# Covering a Tryptophan Patch on Vitellogenin

What does the binder see when it looks down at its target? It sees a patch with two exposed tryptophans near the middle, a tyrosine and a glycine on one side, and a fringe of polar and charged residues around them. The target is vitellogenin from the mussel *Dreissena polymorpha*, possibly one domain of it, and the binder is a nanobody. Every structure here is a computer model, and each sequence change is judged by how a structure predictor scores the modelled interface, not by a laboratory measurement.

Target sequence: MWQEDPNKVFTVRGKSVQNVKISSDSKECSIAAICVLPDRQVLVADNNNENIKLLDQQYQVVSHWNATTWPWAMCQISASEVAVTLENGYIHEVQFIKVNNRQLVTVKNLKLRHTCNGIACHEGDLYITADTALFKYTLNGKQVSKMYEDTSDSYTGLCKNDIILISSG

Starting binder sequence: QVQLQESGGGLVQPGGSLRLSCAASGTILKFRIMGWYRQAPGKERELVASINRGDNAYYAESVEGRFTISRDNVKNTLYLQMNSLKPEDTAMYYCRDINGRSWGQGTQVTVSS

Folding the sequences together gives this model.
Amino acid sequence: MWQEDPNKVFTVRGKSVQNVKISSDSKECSIAAICVLPDRQVLVADNNNENIKLLDQQYQVVSHWNATTWPWAMCQISASEVAVTLENGYIHEVQFIKVNNRQLVTVKNLKLRHTCNGIACHEGDLYITADTALFKYTLNGKQVSKMYEDTSDSYTGLCKNDIILISSG
Amino acid sequence: QVQLQESGGGLVQPGGSLRLSCAASGTILKFRIMGWYRQAPGKERELVASINRGDNAYYAESVEGRFTISRDNVKNTLYLQMNSLKPEDTAMYYCRDINGRSWGQGTQVTVSS
């Protein structure tokens, strides 16, 4: 008879709340994505204010980048570079942003011909989801393959095990 | 299964107004990016307006200032208020979950004298 497993309580140790609102924000912040870099700086995507904020190691906002539309998901490309999906139904883009000397600098922008709601980077390739499909791209923006497409009329969806992990898992 | 049912279209004179509705089932609109699209005869469907979960709206340049997208999360219904209608707004109007594949059957808007 085991005693601890079904009743084990996980306790959060140490928590803090940081206000990431900046003076140019006109709306309540709505954080759609967070990325922690190896140097412990933090990027947050604020969907409502249409920007990306850079937090230092003390979680103070030190820079921001104004997006062309609504940021949704981020993935890390390298120690100082991330990719961000921007999506509003008309604009379908992946924006690459680099942290340089506590500043956010644009690197490149990929324009897609499909919606983009999730993104991951694995072994130098990008994996981008639309609701019913998974796409693989090189970092230069060449579409390598469409790895999955749900063709069901009911849109119930069939997912394969090789569908990429879109969340920050 | 997601179902989207548009209504509120009709015939209207230039300068008039219409309010389109899109009742949704099988999805919860407050968690989605929703859009209104239109298709005039012989043309491709185009996005007219979209709305994110925080109620930020995007409008096509041709309708900005005249159309307003909104939603009622209690009724699970998307709206498009169309003011100052012009003959070039004549089209079949569709609502859509931007990231989904589901389209409604559409509602016809005809602006003519």

Residues are numbered sequentially along each chain, not by an antibody scheme. In the starting model, the binder's Ile33, in CDR1, rests against the target's Trp70 and Trp72. Its CDR2 spreads over Trp70 and reaches the target's Lys27, Asn47 and Asn48, while Leu47 and Tyr58 meet the target's Tyr90. CDR3 touches the target's Gly89, Asn117 and Thr132. This starting design is the first reference.

## Arg101Ser

What happens when a long, positively charged side chain in CDR3 gives way to a very small polar one? Arg101Ser is far superior by the score, and it becomes the reference. Arg101 lies against the target's Thr132 and bonds to the backbone of Asp150; Ser101 gives up both and settles against Asp131. Elsewhere, Arg53 gains hydrogen bonds to Ser30 and Asn47, and the backbone of Gly54 gains one to Lys27, though Asn52 loses its bond to Asn47 and Asn99 leaves Asn117. The local contacts alone don't explain so large a gain; the new CDR2 bonds may contribute.

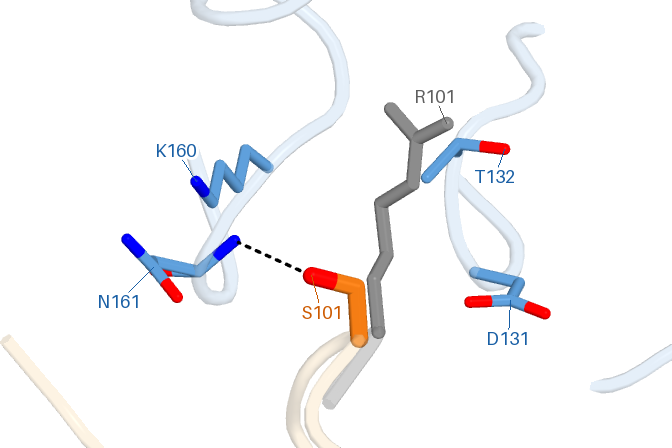
Arg101Ser, with the old side chain in gray, the new one in orange, and the target's Asp131 and Thr132 among the residues in blue. Here and below, any dashes link polar atoms that lie close in one sampled model; the text goes by what most predictions agree on, which may be fewer bonds.

## Ser50Thr/Arg53His/Tyr58Asn

Can CDR2 take three swaps at once: Ser50Thr, Arg53His and Tyr58Asn? By the score the trio is far inferior, so the reference stands. Thr50 keeps its predecessor's contacts with Trp70 and the backbone of Asn88. His53 still bonds to Ser30 and touches Trp72, but loses Asn47. Asn58 keeps Tyr90 and loses Trp70, probably because it is smaller than tyrosine and has no aromatic ring. The step can't say which swap costs most.

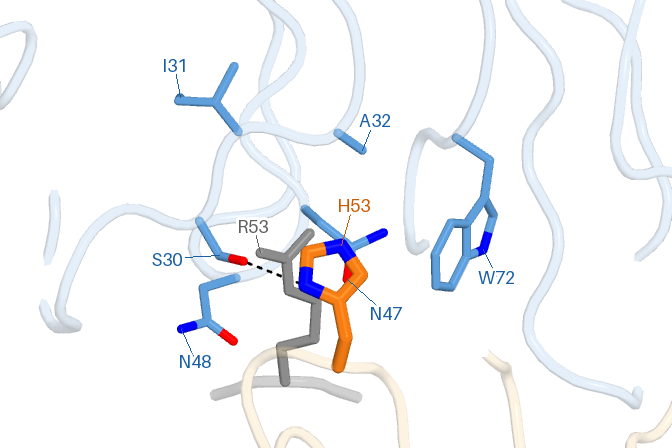
Arg53His, with the target's Ser30, Asn47 and Trp72 among the residues drawn.

## Gly54Asn

If glycine has no side chain to offer, does asparagine at CDR2 position 54 do better? Gly54Asn is inferior by the score, and the reference is kept. Yet Asn54 makes new hydrogen bonds to the target's Ser30, Asn47 and Asn48. Against that, the Gly54 backbone bonds to Lys27 and Asn48 disappear, Ser50 no longer rests on Trp70, and Arg53 loses its bond to Ser30. The likely lesson is that new polar contacts can be paid for by neighbours.

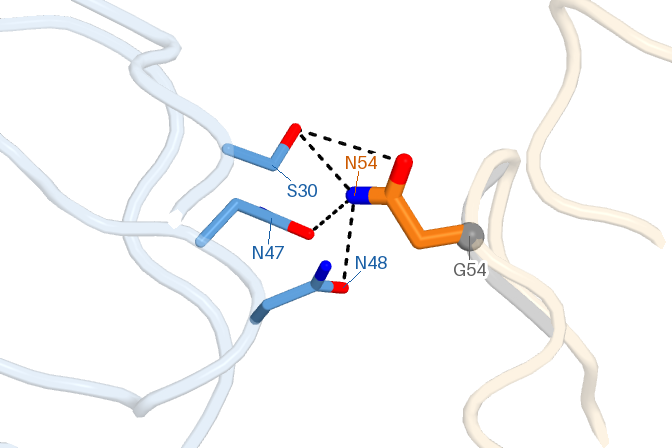
Gly54Asn, with the target's Ser30, Asn47 and Asn48.

## Ile51Gln/Tyr58Trp/Ser102Asn

What if Tyr58 becomes a larger aromatic, while Ile51Gln and Ser102Asn change two residues with little or no contact? The combination Ile51Gln/Tyr58Trp/Ser102Asn is level with the reference by the score, and isn't carried forward. Trp58 keeps Trp70 and Tyr90 and adds Asn88. Position 51 still grazes Trp70, and position 102 still has no lasting contact. Arg53 loses its bonds to Ser30 and Asn47, while Asn52 gains one to Asn48. Tryptophan probably suits this spot because it, too, is broad and aromatic.

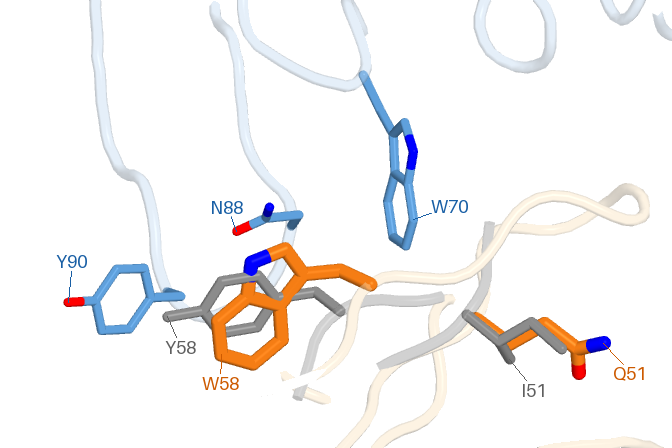
Tyr58Trp and Ile51Gln, with the target's Trp70, Asn88 and Tyr90.

## Ala57Thr

Does a slightly bigger, more polar residue matter at position 57, on the edge of CDR2? Hardly: Ala57Thr comes out level by the score, and the reference doesn't change. Both alanine and threonine make only a light contact with Trp70. A position with so little contact probably has little to gain or lose from a swap this modest.

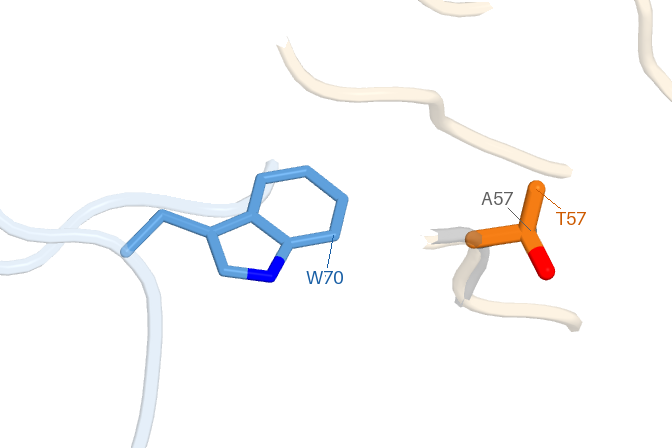
Ala57Thr, with the target's Trp70.

## Asn56Asp

The target's Lys27 is positive, so why not offer it a negative charge from CDR2, through Asn56Asp? The swap is inferior by the score, and the reference remains. Asp56 does form a salt bridge with Lys27. But Asn56 was bonding to Lys27, Glu50 and the backbone of Asn48 while resting on Trp70, and those last three contacts go. Asp56 now sits close to Glu50, and repulsion between two negative charges probably outweighs the new attraction.

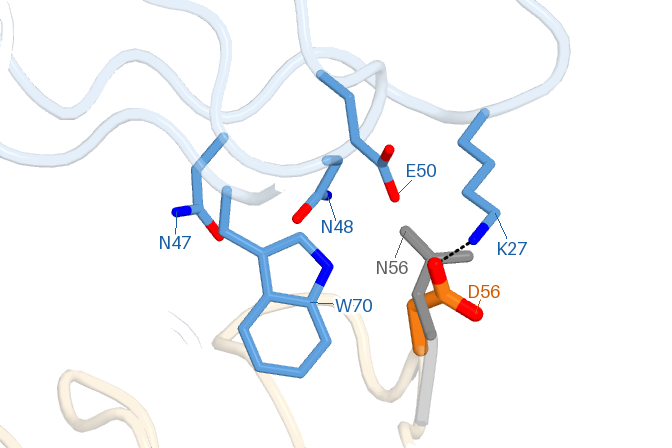
Asn56Asp, with the target's Lys27, Asn48, Glu50 and Trp70 among the residues drawn.

## Phe31Ile/Arg32Lys/Asn99Phe

Now consider two loops together: Phe31Ile and Arg32Lys in CDR1, with Asn99Phe in CDR3. What does the set do? It is superior by the score and becomes the new reference. Where Asn99 touched only Trp72, Phe99 also reaches Glu87, Cys116 and Asn117. Lys32 lies against Trp72 and bonds to Asn117, whereas Arg32 only grazed the tryptophan. Ile31 loses a faint touch on Trp72, and Ile33 gains Glu87 and Asn88. A large aromatic ring at 99 plausibly helps by covering more surface, but the three swaps aren't separated.

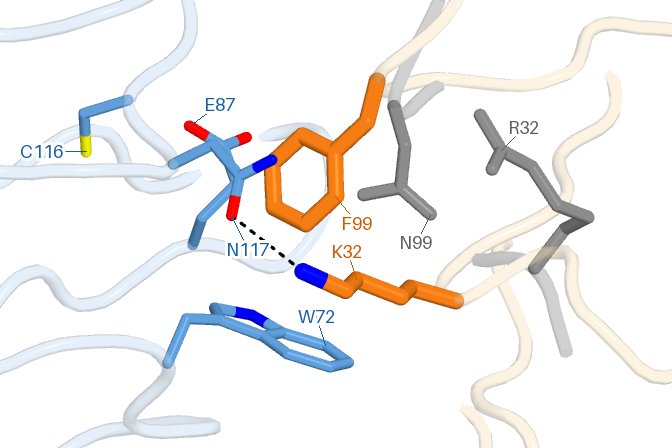
Asn99Phe and Arg32Lys, with the target's Trp72, Glu87, Cys116 and Asn117.

## Lys32Tyr/Tyr58Gln/Ile98Lys/Phe99His

How much of this interface survives if Lys32Tyr, Tyr58Gln, Ile98Lys and Phe99His arrive together? The quartet is far inferior by the score, so the reference holds. The whole binder shifts in the model. His99 leaves all four of Phe99's partners and lies against Lys160, while Lys98 gives up Gly89 for faint touches. Tyr32 keeps Trp72 but loses the bond to Asn117. Gln58 retains its contacts, so the visible damage lies elsewhere. One likely factor is that histidine is smaller and more polar than phenylalanine.

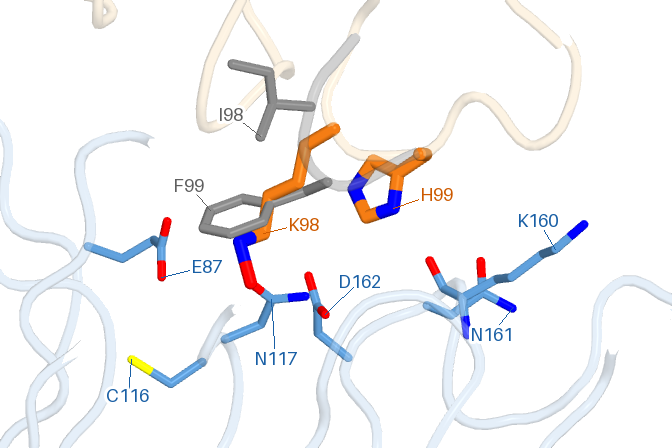
Phe99His and Ile98Lys, with the target's Glu87, Cys116, Asn117 and Lys160 among the residues drawn.

## Ile33Val/Ile51Val/Tyr58Gln/Arg96Met

Is a small trim at the centre tolerable when Ile33Val is joined by Ile51Val, Tyr58Gln and Arg96Met? By the score, this group is inferior, and the reference stays in place. Val33 still meets both tryptophans but no longer reaches Glu87 or Asn88, presumably because it is shorter than isoleucine. Gln58 here keeps only Asn88, losing Trp70 and Tyr90. Val51 behaves like Ile51, and Met96 loses a faint touch on Asp131. The blame can't be divided between the swaps.

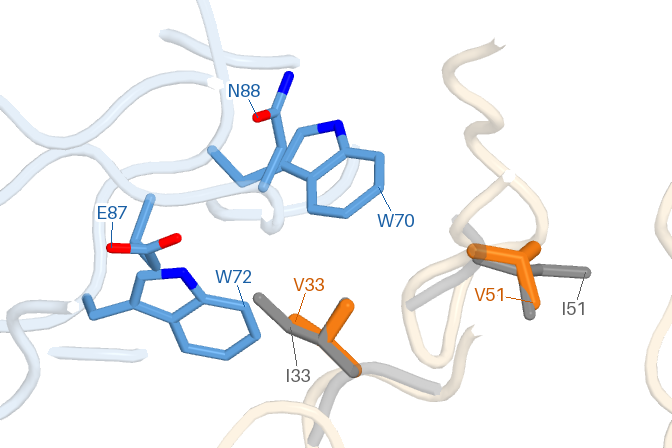
Ile33Val and Ile51Val, with the target's Trp70, Trp72, Glu87 and Asn88.

## Lys32Met/Ile33Val/Gly54Gln/Phe99Ile

Could greasy but non-aromatic side chains do the work of Lys32 and Phe99? Lys32Met and Phe99Ile pose the question, alongside Ile33Val and Gly54Gln. Together they are far inferior by the score; the reference is unchanged. Met32 stays on Trp72 but loses the bond to Asn117, as expected when a charged amine is removed. Ile99 holds Glu87 and Asn117 but not Trp72 or Cys116, and Val33 again misses Glu87 and Asn88. Gln54 gains a bond to Ser30, which doesn't rescue the set.

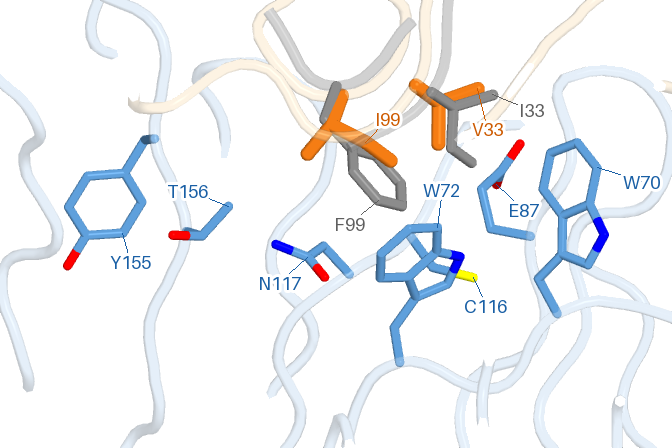
Phe99Ile and Ile33Val, with the target's Trp70, Trp72, Glu87, Cys116 and Asn117 among the residues drawn.

## Lys32Arg/Ile33Met/Ile98Asp

What if the positive charge at 32 is kept, as Lys32Arg, while Ile33Met and Ile98Asp change the neighbours? This trio is inferior by the score, and the reference carries on. Arg32 rests on Trp72 without the bond to Asn117, so charge alone doesn't restore that contact. Met33 touches all four of Ile33's partners. Asp98, however, leaves Gly89 and only grazes Asp131, where two negative charges probably sit uneasily together.

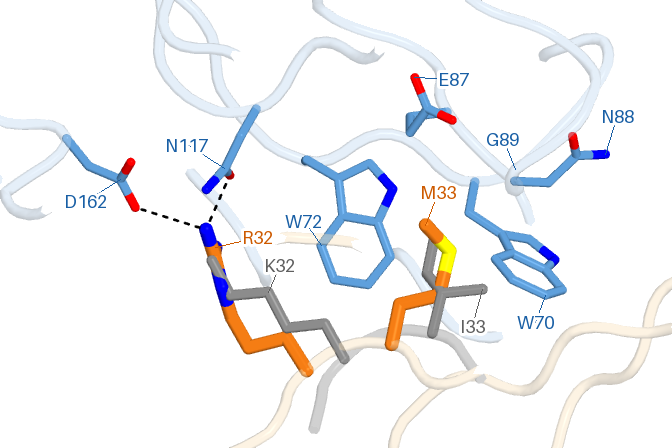
Ile33Met and Lys32Arg, with the target's Trp70, Trp72, Glu87, Asn88 and Asn117 among the residues drawn.

## Ile33Tyr/Asn52Asp/Ile98Asn/Phe99Tyr

Would more hydroxyls and more polarity help, in the form of Ile33Tyr, Asn52Asp, Ile98Asn and Phe99Tyr? The set is far inferior by the score, and it isn't adopted. Tyr33 actually gains contacts, including a hydrogen bond to Glu87, and Asp52 matches Asn52. But the binder shifts, Tyr99 trades Phe99's four partners for Lys160, and Lys32 loses its bond to Asn117. Asn98 leaves Gly89, though its backbone bonds to Asn117. The loss around position 99 is the clearest candidate cause, not a proven one.

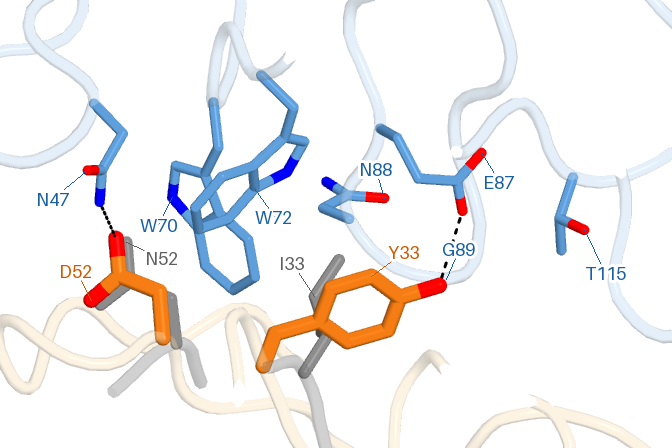
Ile33Tyr and Asn52Asp, with the target's Asn47, Trp70, Trp72, Glu87 and Asn88 among the residues drawn.

## Tyr58Arg

The target's Glu50 lies near the edge of CDR2; can Tyr58Arg make use of it? On its own, the swap is level by the score, so Tyr58 remains in the reference. Arg58 forms a salt bridge with Glu50, as opposite charges should, and still touches Trp70, Asn88 and Tyr90. The backbones of Leu47, Val48 and Ala60 gain bonds to Tyr90, while Phe99 loses Trp72. That loss may offset the gains.

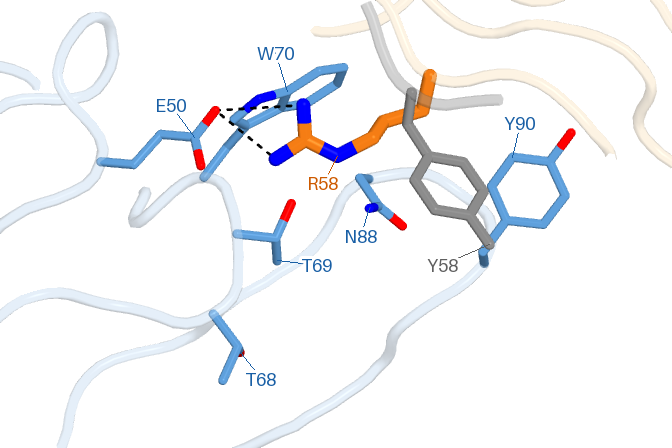
Tyr58Arg, with the target's Glu50, Trp70, Asn88 and Tyr90 among the residues drawn.

## Lys32His/Ser50Arg/Asn52Arg/Ser101Gly

If one arginine can be accommodated, what about two more in the middle of CDR2, through Ser50Arg and Asn52Arg, with Lys32His and Ser101Gly beside them? The result is far inferior by the score; the reference is retained. The binder shifts again. Arg50 bonds to Asn47 and Asn48 and lies on both tryptophans, but Ile33 loses Trp70, Glu87 and Asn88. Arg52 swaps Asn47 and the tryptophans for Ser30, His32 loses its contacts, and Gly101 still grazes Asp131. Two long, charged side chains probably crowd a space that small ones fit.

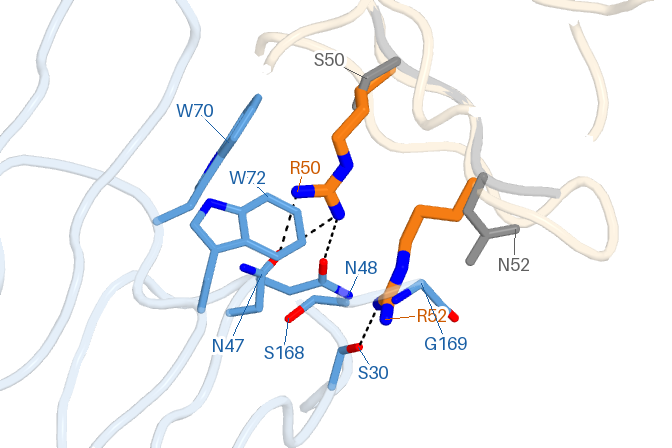
Asn52Arg and Ser50Arg, with the target's Ser30, Asn47, Asn48, Trp70 and Trp72 among the residues drawn.

## Lys30Asn/Met34Leu/Ala57Thr/Tyr58Arg

Does Tyr58Arg fare differently with Lys30Asn, Met34Leu and Ala57Thr for company? No, the four together are level by the score, and the reference stands. Arg58 again pairs with Glu50 and keeps its other partners. Positions 30 and 34 have no lasting contact before or after, and Thr57 touches Trp70 as lightly as Ala57 did. Backbone bonds appear from Leu47 and Val48 to Tyr90, while Asn56 loses its bond to Asn48, so gains and losses may cancel.

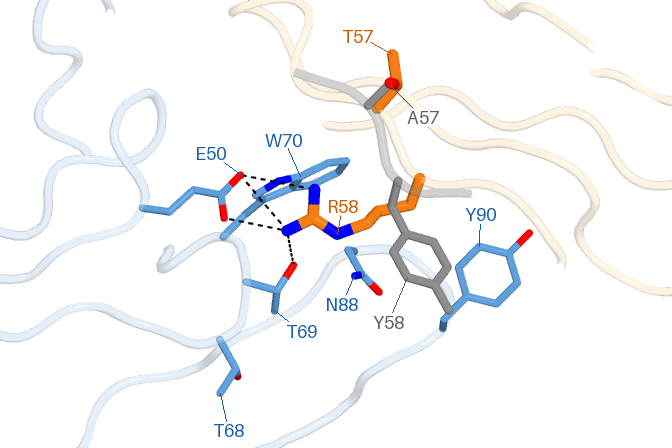
Tyr58Arg and Ala57Thr, with the target's Glu50, Trp70, Asn88 and Tyr90 among the residues drawn.

## Leu29Ala/Gly54Asn/Tyr58Arg/Gly100Ser

Two familiar swaps, Gly54Asn and Tyr58Arg, now meet two new ones, Leu29Ala and Gly100Ser: does the company matter? This set is superior by the score, and becomes the reference. Arg58 pairs with Glu50, Asn54 bonds to Ser30 and Asn47, and Ser100 bonds to Asp153, where Gly100 only grazed Asp131. Position 29 has no lasting contact either way. Some touches are lost, including Phe99 on Trp72 and Ile98 on Gly89. Since Tyr58Arg alone was level, the gain probably needs one or more of its partners, perhaps through the added polar contacts.

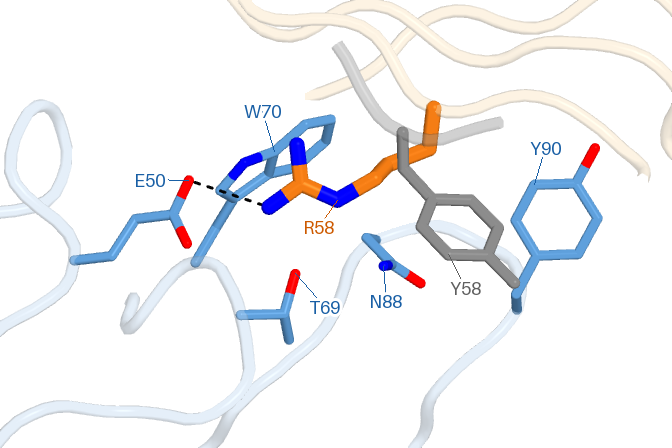
Tyr58Arg, with the target's Glu50, Trp70, Asn88 and Tyr90 among the residues drawn.

## Tyr59Glu

Can a bulky aromatic at position 59, beside the busy 58, become a negative charge? Tyr59Glu is level by the score, and the reference keeps its tyrosine. Both side chains only graze the target's Tyr90, which probably explains why even a change of charge counts for little.

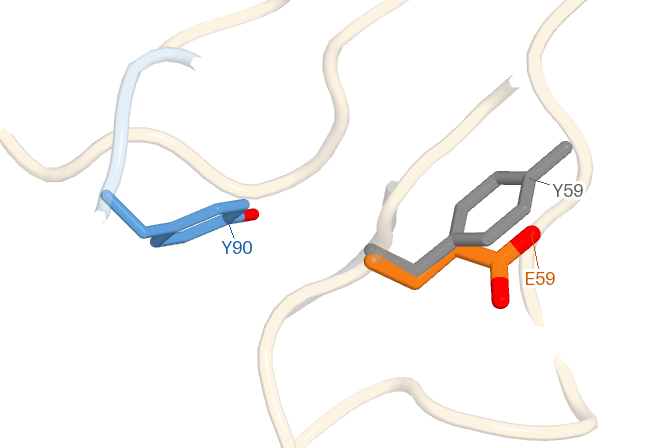
Tyr59Glu, with the target's Tyr90.

## The design that remains

Which sequence is left standing? It is the one that carries Arg101Ser, then Phe31Ile/Arg32Lys/Asn99Phe, then Leu29Ala/Gly54Asn/Tyr58Arg/Gly100Ser. It is far superior to the starting design by the score, and its interface is modelled with confidence. Whether it binds in reality is unknown.

Final binder sequence: QVQLQESGGGLVQPGGSLRLSCAASGTIAKIKIMGWYRQAPGKERELVASINRNDNARYAESVEGRFTISRDNVKNTLYLQMNSLKPEDTAMYYCRDIFSSSWGQGTQVTVSS

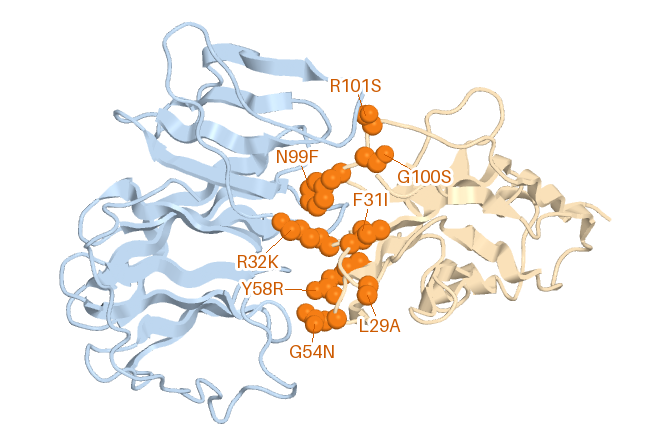
The whole final complex, with the target in pale blue, the binder in pale orange, and the side chains that differ from the start as orange spheres.

## What this target wants from a binder

So what do the predictions favor? At the centre, they favor isoleucine at 33, set against Trp70, Trp72, Glu87 and Asn88. Valine, methionine and tyrosine there appear only in inferior sets, so the preference is suggestive. Beside it, phenylalanine at 99 covers Glu87, Cys116 and Asn117; histidine, isoleucine and tyrosine all come in far inferior sets. Lysine at 32 is the only residue tried there that bonds to Asn117 while resting on Trp72. Isoleucine at 98 is also worth keeping, since lysine, aspartate and asparagine appear only in losing company.

Around that core, polar side chains suit the rim. Asn56 serves Lys27 and Asn48, and its swap to aspartate, tested alone, is inferior. Asn52 reaches Asn47, and small Ser50 bonds to the backbone of Asn88. Position 58 wants reach: tyrosine, tryptophan and arginine all hold up, while asparagine and glutamine occur only in inferior sets. Asn54 depends on context, inferior alone but part of a superior set. At 101, serine is clearly favored over arginine.

What should be avoided? Negative charge near Glu50 or Asp131, extra arginines at 50 and 52, and anything that pulls position 99 off its patch. Positions 57 and 59 look tolerant, which makes them sensible places to adjust other properties.